# Fitting a minibinder's sheet to a DUF4404 protein

The starting design is an 87-residue minibinder that lays a four-stranded sheet across the helices of its target, a DUF4404 family protein from Acidimicrobiales. Nothing here is measured by experiment: structures and binding effects alike are computational predictions.

Target sequence: MHPSERVRFAVETARAVLEDRLDPGDAAAAMALQLDQVVPQLRSDRDSVTRSESESVATTLRLLGEQVNDHGSGLPDPSAHAEIARILGRMAQSLR

Starting design: RYEDVEFKVIEIEVDGKNIGHILIYADDKDENKEAFDDMVEIVEDRGIEYDSGVVSSKRSDGSRIRVYIVELDADDADDIAEEVRNA

Predicted structure:
């Protein structure tokens, strides 16, 4: 997958968790793989992405992470939701 | 063959493509790796494009578990997972 597709996969996976369509633990594992694959690619491909677009995507990822954390709040074990949010934050950081 | 290995398939649509992840869970790390290696061999023998990796995850009890993942077209994911499960 191209780097932009890996970021989109992570977004759609997180949305599936927010919609209760995917187990948060499975989502966290899949998203951890995406993070490992995408960070080196984003650093090497930075000439093909404008700073404005990168900052917009990064903001979206951070907001999504907050939504996932809020979704997990009040559950007996929110650790998978917290991991998803952390991964989204790390992806957002790599885009800056 | 892999009675103590769990195979889970997740499918996510990205830009009109259905992307599959086969997640491989096991308590025994040697059995986990063997199941993953068998899966990759089958995928390569069929000429299917794929990516793969291993990640560290936590269970609810705080213990760490390795999760092996094969990423490929969702159309192939269910068939590949079933073949390895019954190998």
């Amino acid at each position: 997958m191209h780097p932009s597709e890996r970021v989109r996969f992570a977004v759609e996976t997180a949305r599936a968790v927010l919609e209760d369509r995917l187990d948060p633990g499975d989502a966290a594992a899949a998203m951890a793989l995406q993070l490992d694959q995408v960070v080196p690619q984003l650093r090497s491909d930075r000439d093909s992405v404008t700073r404005s677009e990168s900052e917009s995507v990064a903001t979206t990822l951070r907001l999504l992470g907050e939504q996932v954390n809020d979704h997990g709040s009040g559950l007996p074990d929110p650790s998978a939701h917290a991991e998803i949010a952390r991964i989204l934050g790390r992806m957002a950081q790599s885009l800056r | 063959r892999y009675e103590d290995v769990e195979f889970k398939v997740i499918e996510i649509e990205v830009d009109g493509k259905n992307i599959g992840h086969i997640l491989i869970y096991a308590d025994d790390k040697d059995e986990n790796k063997e199941a993953f290696d068998d899966m990759v061999e089958i995928v390569e023998d069929r000429g299917i494009e794929y990516d793969s990796g291993v990640v560290s995850s936590k269970r609810s009890d705080g213990s760490r578990i390795r999760v092996y993942i094969v990423e490929l077209d969702a159309d192939d994911a269910d068939d590949i997972a079933e073949e390895v499960r019954n190998a």

Target residues are always called such; all others belong to the binder. I12, V14, I19 and H21 surround target F9, while V55, V67 and I69 cover the patch around target A29 and L33. K8, L23 and Y25 meet target D26, and D51 and E71 pair with target R6.

Each variant is made from and compared with the parent, the best design so far. Its mutations carry forward only if it becomes the new parent.

## Strand 1 and its neighbours

Problem: I10 rests on target L22, and I12 on target F9, E12 and T13. What does I10L/I12V do?

Solution: Predicted binding is about the same, and the parent stays. L10 keeps target L22 and reaches target D26, while the shorter V12 lets go of target T13. Both sites seem to accept modest hydrophobic swaps.

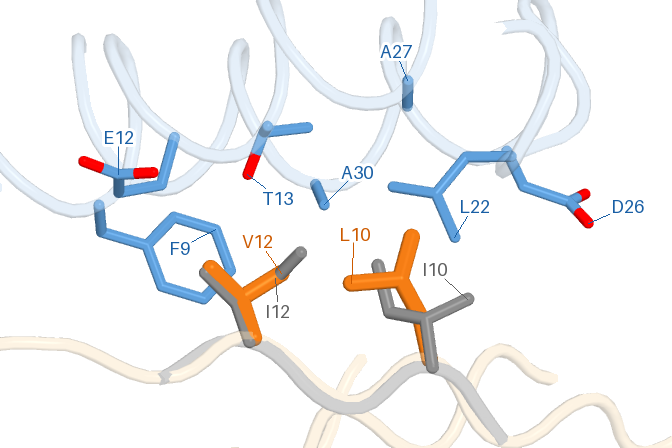
I10L/I12V near target F9, E12, T13 and L22, with old side chains gray, new ones orange and target residues blue. Each close-up shows one of several predicted models, with close polar atoms joined by dashes; only those that persist from model to model count as bonds in the text.

Problem: V14 lies against target E5, R8 and F9, and D15 sits near the like charge of target E5. How does V14R/D15H fare?

Solution: It is expected to reduce affinity sharply, and no reliable bound arrangement emerges. Arginine may crowd the valine's site and repel target R8, though D15H could contribute.

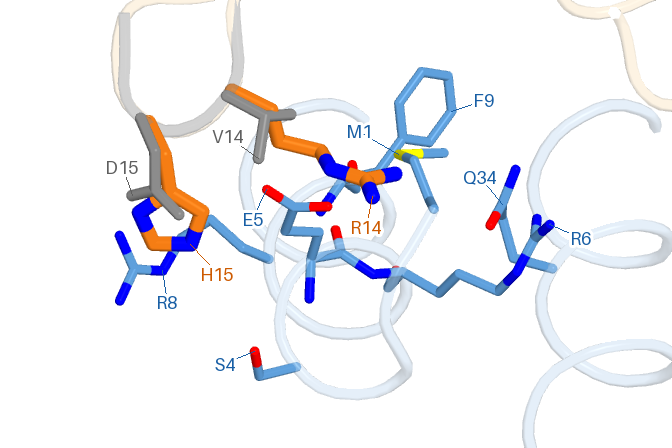
V14R/D15H laid onto the parent's pose, near target E5, R8 and F9.

Problem: D15N/S60K neutralizes the aspartate near target E5 and replaces a loop serine that grazes target D77. What follows?

Solution: The variant scores about level with the parent. N15 only brushes target E5 and R8, and K60 forms no salt bridge with target D77, which may be why the charge changes matter little.

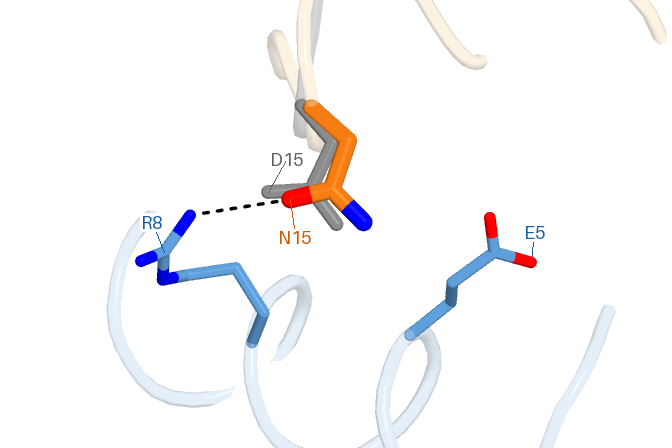
D15N beside target E5 and R8.

Problem: K8 forms a salt bridge with target D26. On strand 2, H21 lies against target F9 and A30 and hydrogen-bonds to target Q34. What comes of K8Y/H21F?

Solution: The modelled interaction gets much weaker, leaving the binder's placement uncertain. Losing the lysine's charge pairing is a plausible cause, but the phenylalanine may also fit poorly.

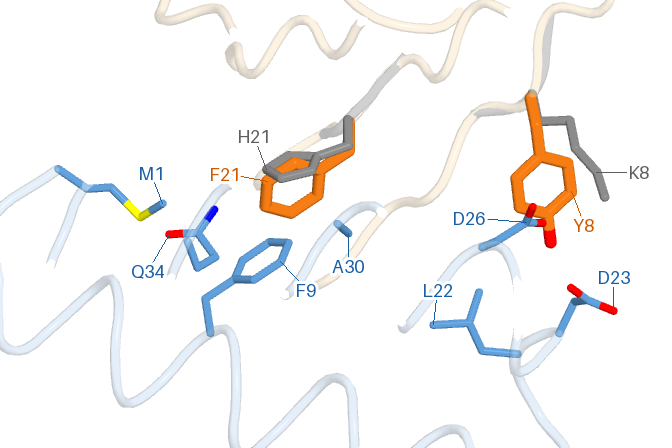
K8Y/H21F overlaid on the parent's pose, with target F9, D26, A30 and Q34.

Problem: K8Q/E13L changes the lysine paired with target D26 and a glutamate that skims target E12. What is the effect?

Solution: This pair is predicted to impair binding severely, with no dependable pose. Glutamine is polar but uncharged, so it cannot preserve the salt bridge. That may explain the loss, although E13L is not ruled out.

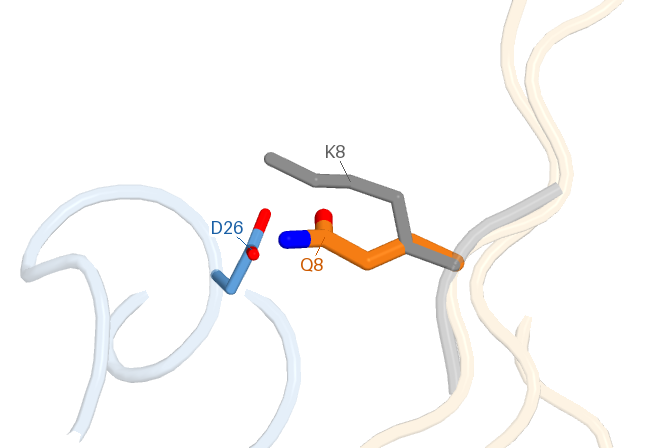
K8Q on the parent's pose, beside target D26.

Problem: E13 and S60 only lightly touch target E12 and D77, respectively. Where does E13M/S60P land?

Solution: It scores far below the parent and finds no clear seat on the target. Such faint contacts do not explain this. Proline might distort the loop, or position 13 might need a polar residue.

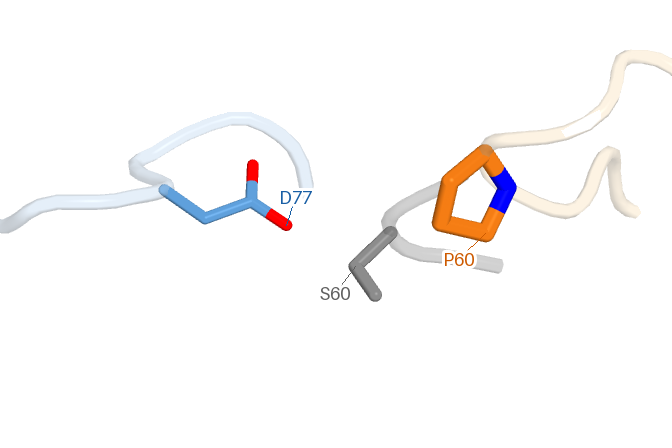
S60P superimposed on the parent's pose, near target D77.

## Across the face of the sheet

Problem: I19 covers target M1 and F9. On strand 4, E71 touches target M1, pairs with target R6 and hydrogen-bonds to target Q34. What happens with I19K/E71K?

Solution: A large drop in affinity is predicted, and the complex is poorly defined. K71 probably repels target R6, while K19 brings charge into a hydrophobic patch. Either could be responsible.

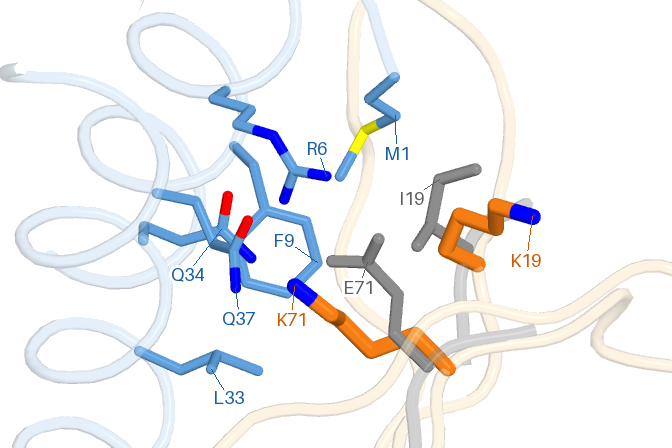
I19K/E71K laid onto the parent's pose, with target M1, R6, F9 and Q34.

Problem: L23 on strand 2 leans on target D26, and S52 on strand 3 grazes target L33 and Q37. How does L23D/S52T compare?

Solution: It is predicted to diminish binding greatly, and no trustworthy pose results. Placing an aspartate against the negative target D26 is the likelier culprit, though S52T is not tested alone.

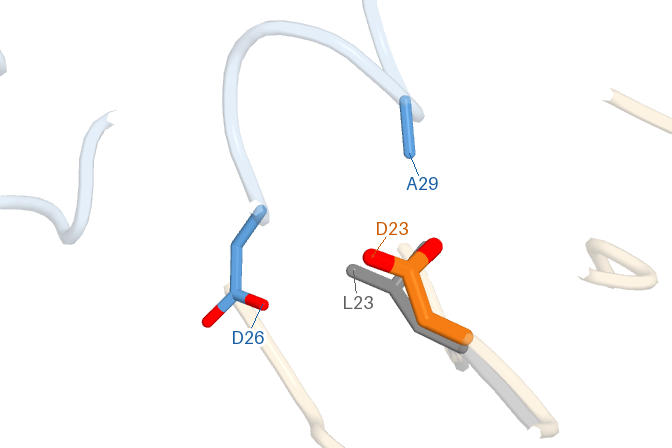
L23D on the parent's pose, near target D26 and A29.

Problem: K8 pairs with target D26, and D51 on strand 3 with target R6. What does K8G/D51A do?

Solution: The modelled interaction gets far weaker, with no settled placement. Neither new residue can form a salt bridge, which probably matters, and glycine may also loosen the strand.

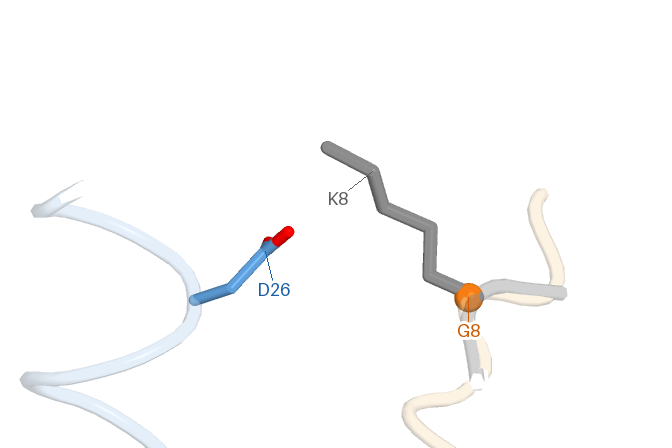
K8G overlaid on the parent's pose, beside target D26.

## Strand 3 and the rim of the interface

Problem: E49 and Y50 lie in the loop before strand 3, without lasting target contact. What is expected of E49D/Y50H?

Solution: Predicted affinity hardly moves. D49 and H50 also stay clear of the target, suggesting that this loop contributes little directly.

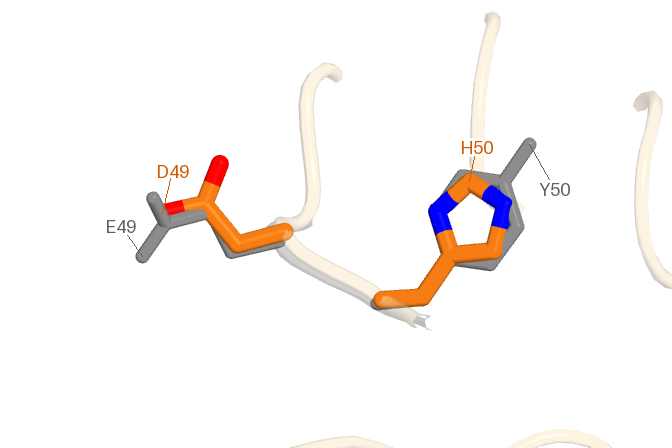
E49D/Y50H, with no target residue near enough to draw.

Problem: I12V/S52H shortens the isoleucine on target F9, E12 and T13 and enlarges the serine skimming target L33 and Q37. How does it fare?

Solution: It scores much like the parent and is not kept. V12 retains target F9 and E12, and H52 remains a glancing contact. Reaching target T13 appears dispensable.

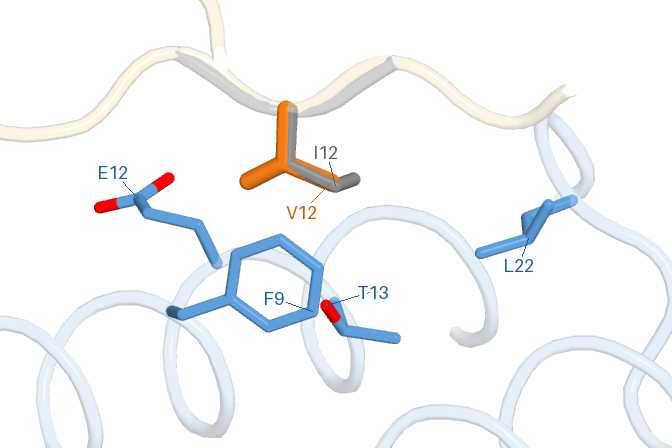
I12V among target F9, E12, T13 and L22.

Problem: I19 sits on target M1 and F9, and V55 on target A29, A32 and L33. What results from I19M/V55M?

Solution: The variant is expected to reduce affinity steeply, and its docking is uncertain. Both sites remain hydrophobic, so shape probably matters: methionine is longer and more flexible than these branched, strand-favoring residues.

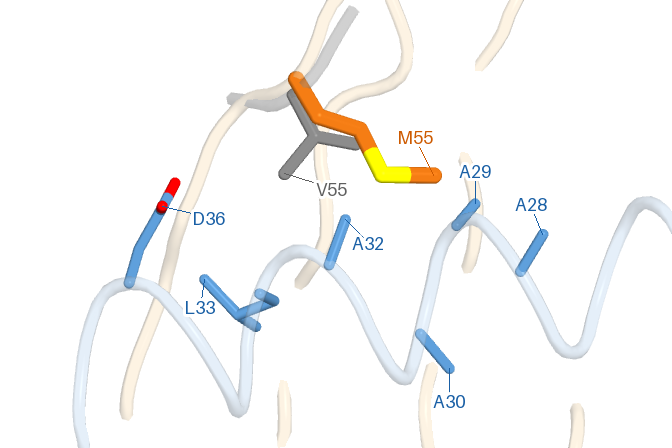
V55M on the parent's pose, facing target A29, A32 and L33.

Problem: E13 brushes target E12, while S56 has no persistent target partner. What does E13R/S56N change?

Solution: Modelled binding is essentially unchanged. R13 still only brushes target E12, N56 stays unengaged, and a new hydrogen bond from the G62 backbone to target D77 brings no evident benefit. Position 13 apparently need not be acidic.

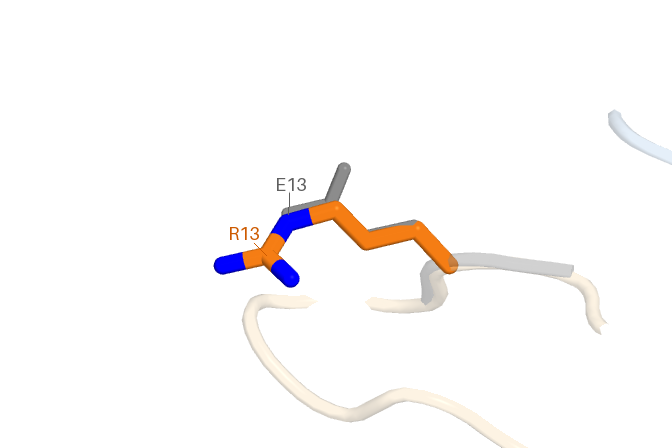
E13R, with no target residue within drawing range.

## The polar contacts around target R6 and D26

Problem: K8F/D51Q replaces the salt-bridge partners of target D26 and R6 with an aromatic ring and an amide. Where does it stand?

Solution: It scores far below the parent, without a well-defined complex. Every tested replacement of K8 removes its charge and fares badly, which implicates the lysine, although each comes with another mutation.

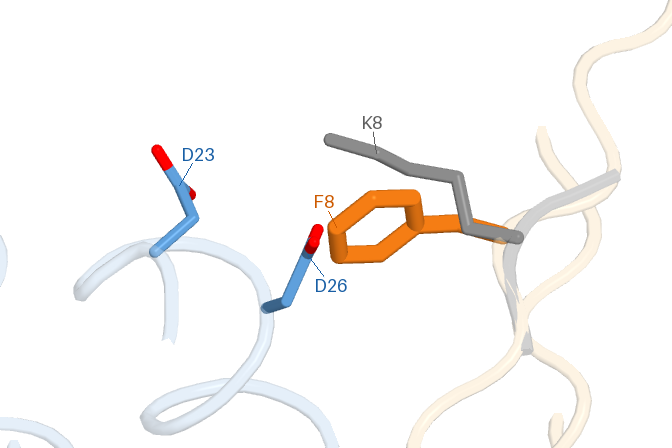
K8F superimposed on the parent's pose, near target D23 and D26.

Problem: K17 on strand 2 forms a salt bridge with target E5, and E71 engages target M1, R6 and Q34. What follows from K17I/E71D?

Solution: The pair is predicted to impair binding. I17 loses steady contact, and D71 keeps only the hydrogen bond to target Q34. Aspartate seems too short to reach target R6, and either lost salt bridge could account for the decline.

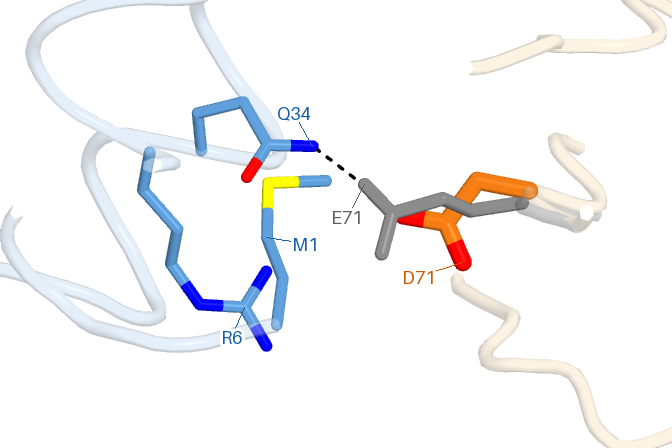
E71D with target M1, R6 and Q34.

Problem: On strand 2, I19 contacts target M1 and F9, and Y25 hydrogen-bonds to target D26. How does I19V/Y25L do?

Solution: Expected affinity falls a long way, and the binder cannot be placed reliably. Leucine lacks the tyrosine's hydroxyl, and valine may leave a gap beside target F9; their effects cannot be separated.

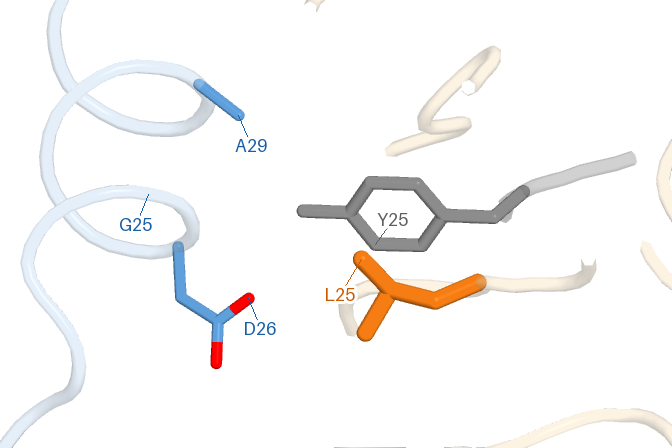
Y25L near target G25, D26 and A29.

## The centre of the sheet and its flanks

Problem: H21 lies against target F9 and A30 and hydrogen-bonds to target Q34, while K58 on strand 3 has no steady partner. What does H21N/K58P do?

Solution: It is predicted to improve binding and becomes the parent. N21 only grazes target F9, A30, L33 and Q34, but P58 settles against target S79, A80 and E83. R64 gains a salt bridge with target E83, and S57 touches target A29 and hydrogen-bonds to the backbone of target G25. Proline may shape this flank to meet the target, or the smaller asparagine may let the sheet reseat; neither mutation is isolated.

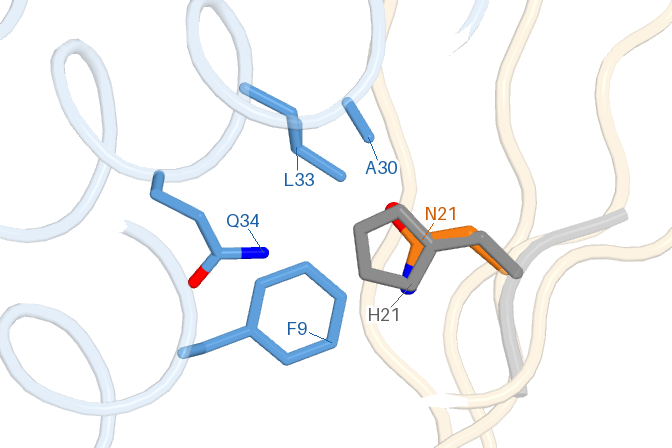
H21N among target F9, A30, L33 and Q34.

Problem: In the parent carrying H21N/K58P, R1 makes no lasting target contact, and I12 rests on target F9, E12 and T13. What comes of R1G/I12V?

Solution: The modelled interaction gets stronger, and this variant becomes the parent. G1 stays unengaged, and V12 rests on target F9 alone. S60 now lies against target D77 and E71 against target L33, while S57 loses its hold on target G25 and A29. These shifts do not clearly explain the gain. Earlier variants containing I12V are neutral, so R1G or the changed parent may matter.

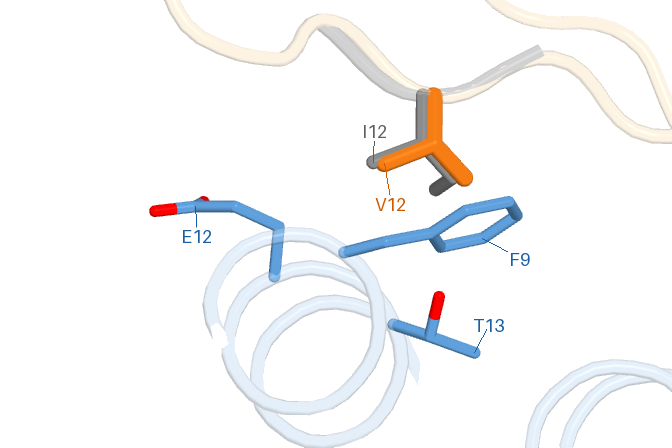
I12V beside target F9, E12 and T13.

Problem: N21 lightly touches target F9, A30, L33 and Q34, and L23 leans on target D26. How does N21W/L23H compare?

Solution: It is predicted to diminish binding drastically, with no convincing bound arrangement. Tryptophan may be too bulky for the centre of the interface, consistent with the earlier variant containing H21F, though L23H may share the blame.

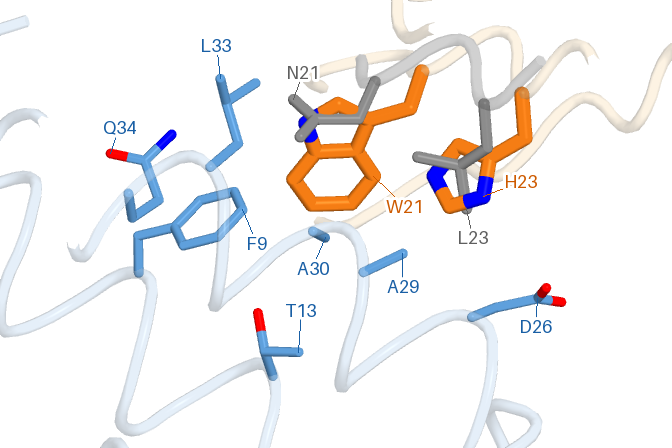
N21W/L23H near target F9, D26, A30, L33 and Q34.

## The interface as a whole

The best design carries R1G/I12V/H21N/K58P. It scores far above the starting design, and its interface is predicted with confidence.

Final design: GYEDVEFKVIEVEVDGKNIGNILIYADDKDENKEAFDDMVEIVEDRGIEYDSGVVSSPRSDGSRIRVYIVELDADDADDIAEEVRNA

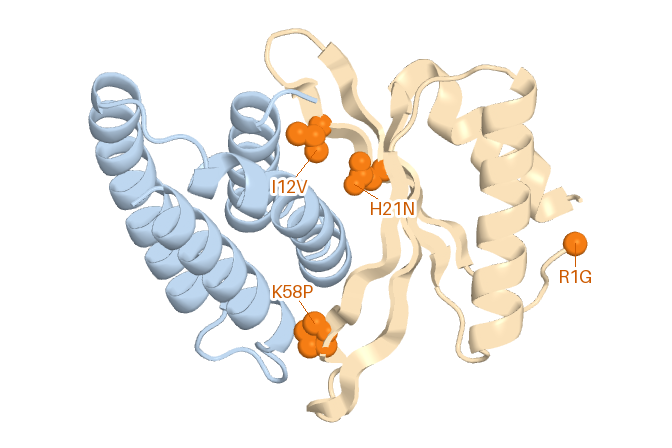
The final complex, with the target pale blue, the binder pale orange and side chains that differ from the start as orange spheres.

Because mutations come in pairs, preferences at single positions are inferences. The predictions favor branched hydrophobic side chains against the target's helices: V12, V14 and I19 around target F9, and V55, V67 and I69 over the patch at target A29 and L33. They also favor matching polar partners: K8 and Y25 for target D26, K17 for target E5, and D51 and the long E71 for target R6. A small polar residue at 21 together with proline at 58 extends the modelled interface toward target S79 and E83, where R64 supplies a positive partner.

Loop positions 49 and 50 tolerate change, and positions 10 and 12 accept similar hydrophobic residues. The predictions argue against removing or reversing the salt-bridge charges, putting charged residues against target F9 or an acid against target D26, and introducing large aromatics at 21, methionines at 19 and 55, or proline at 60 together with a hydrophobic residue at 13.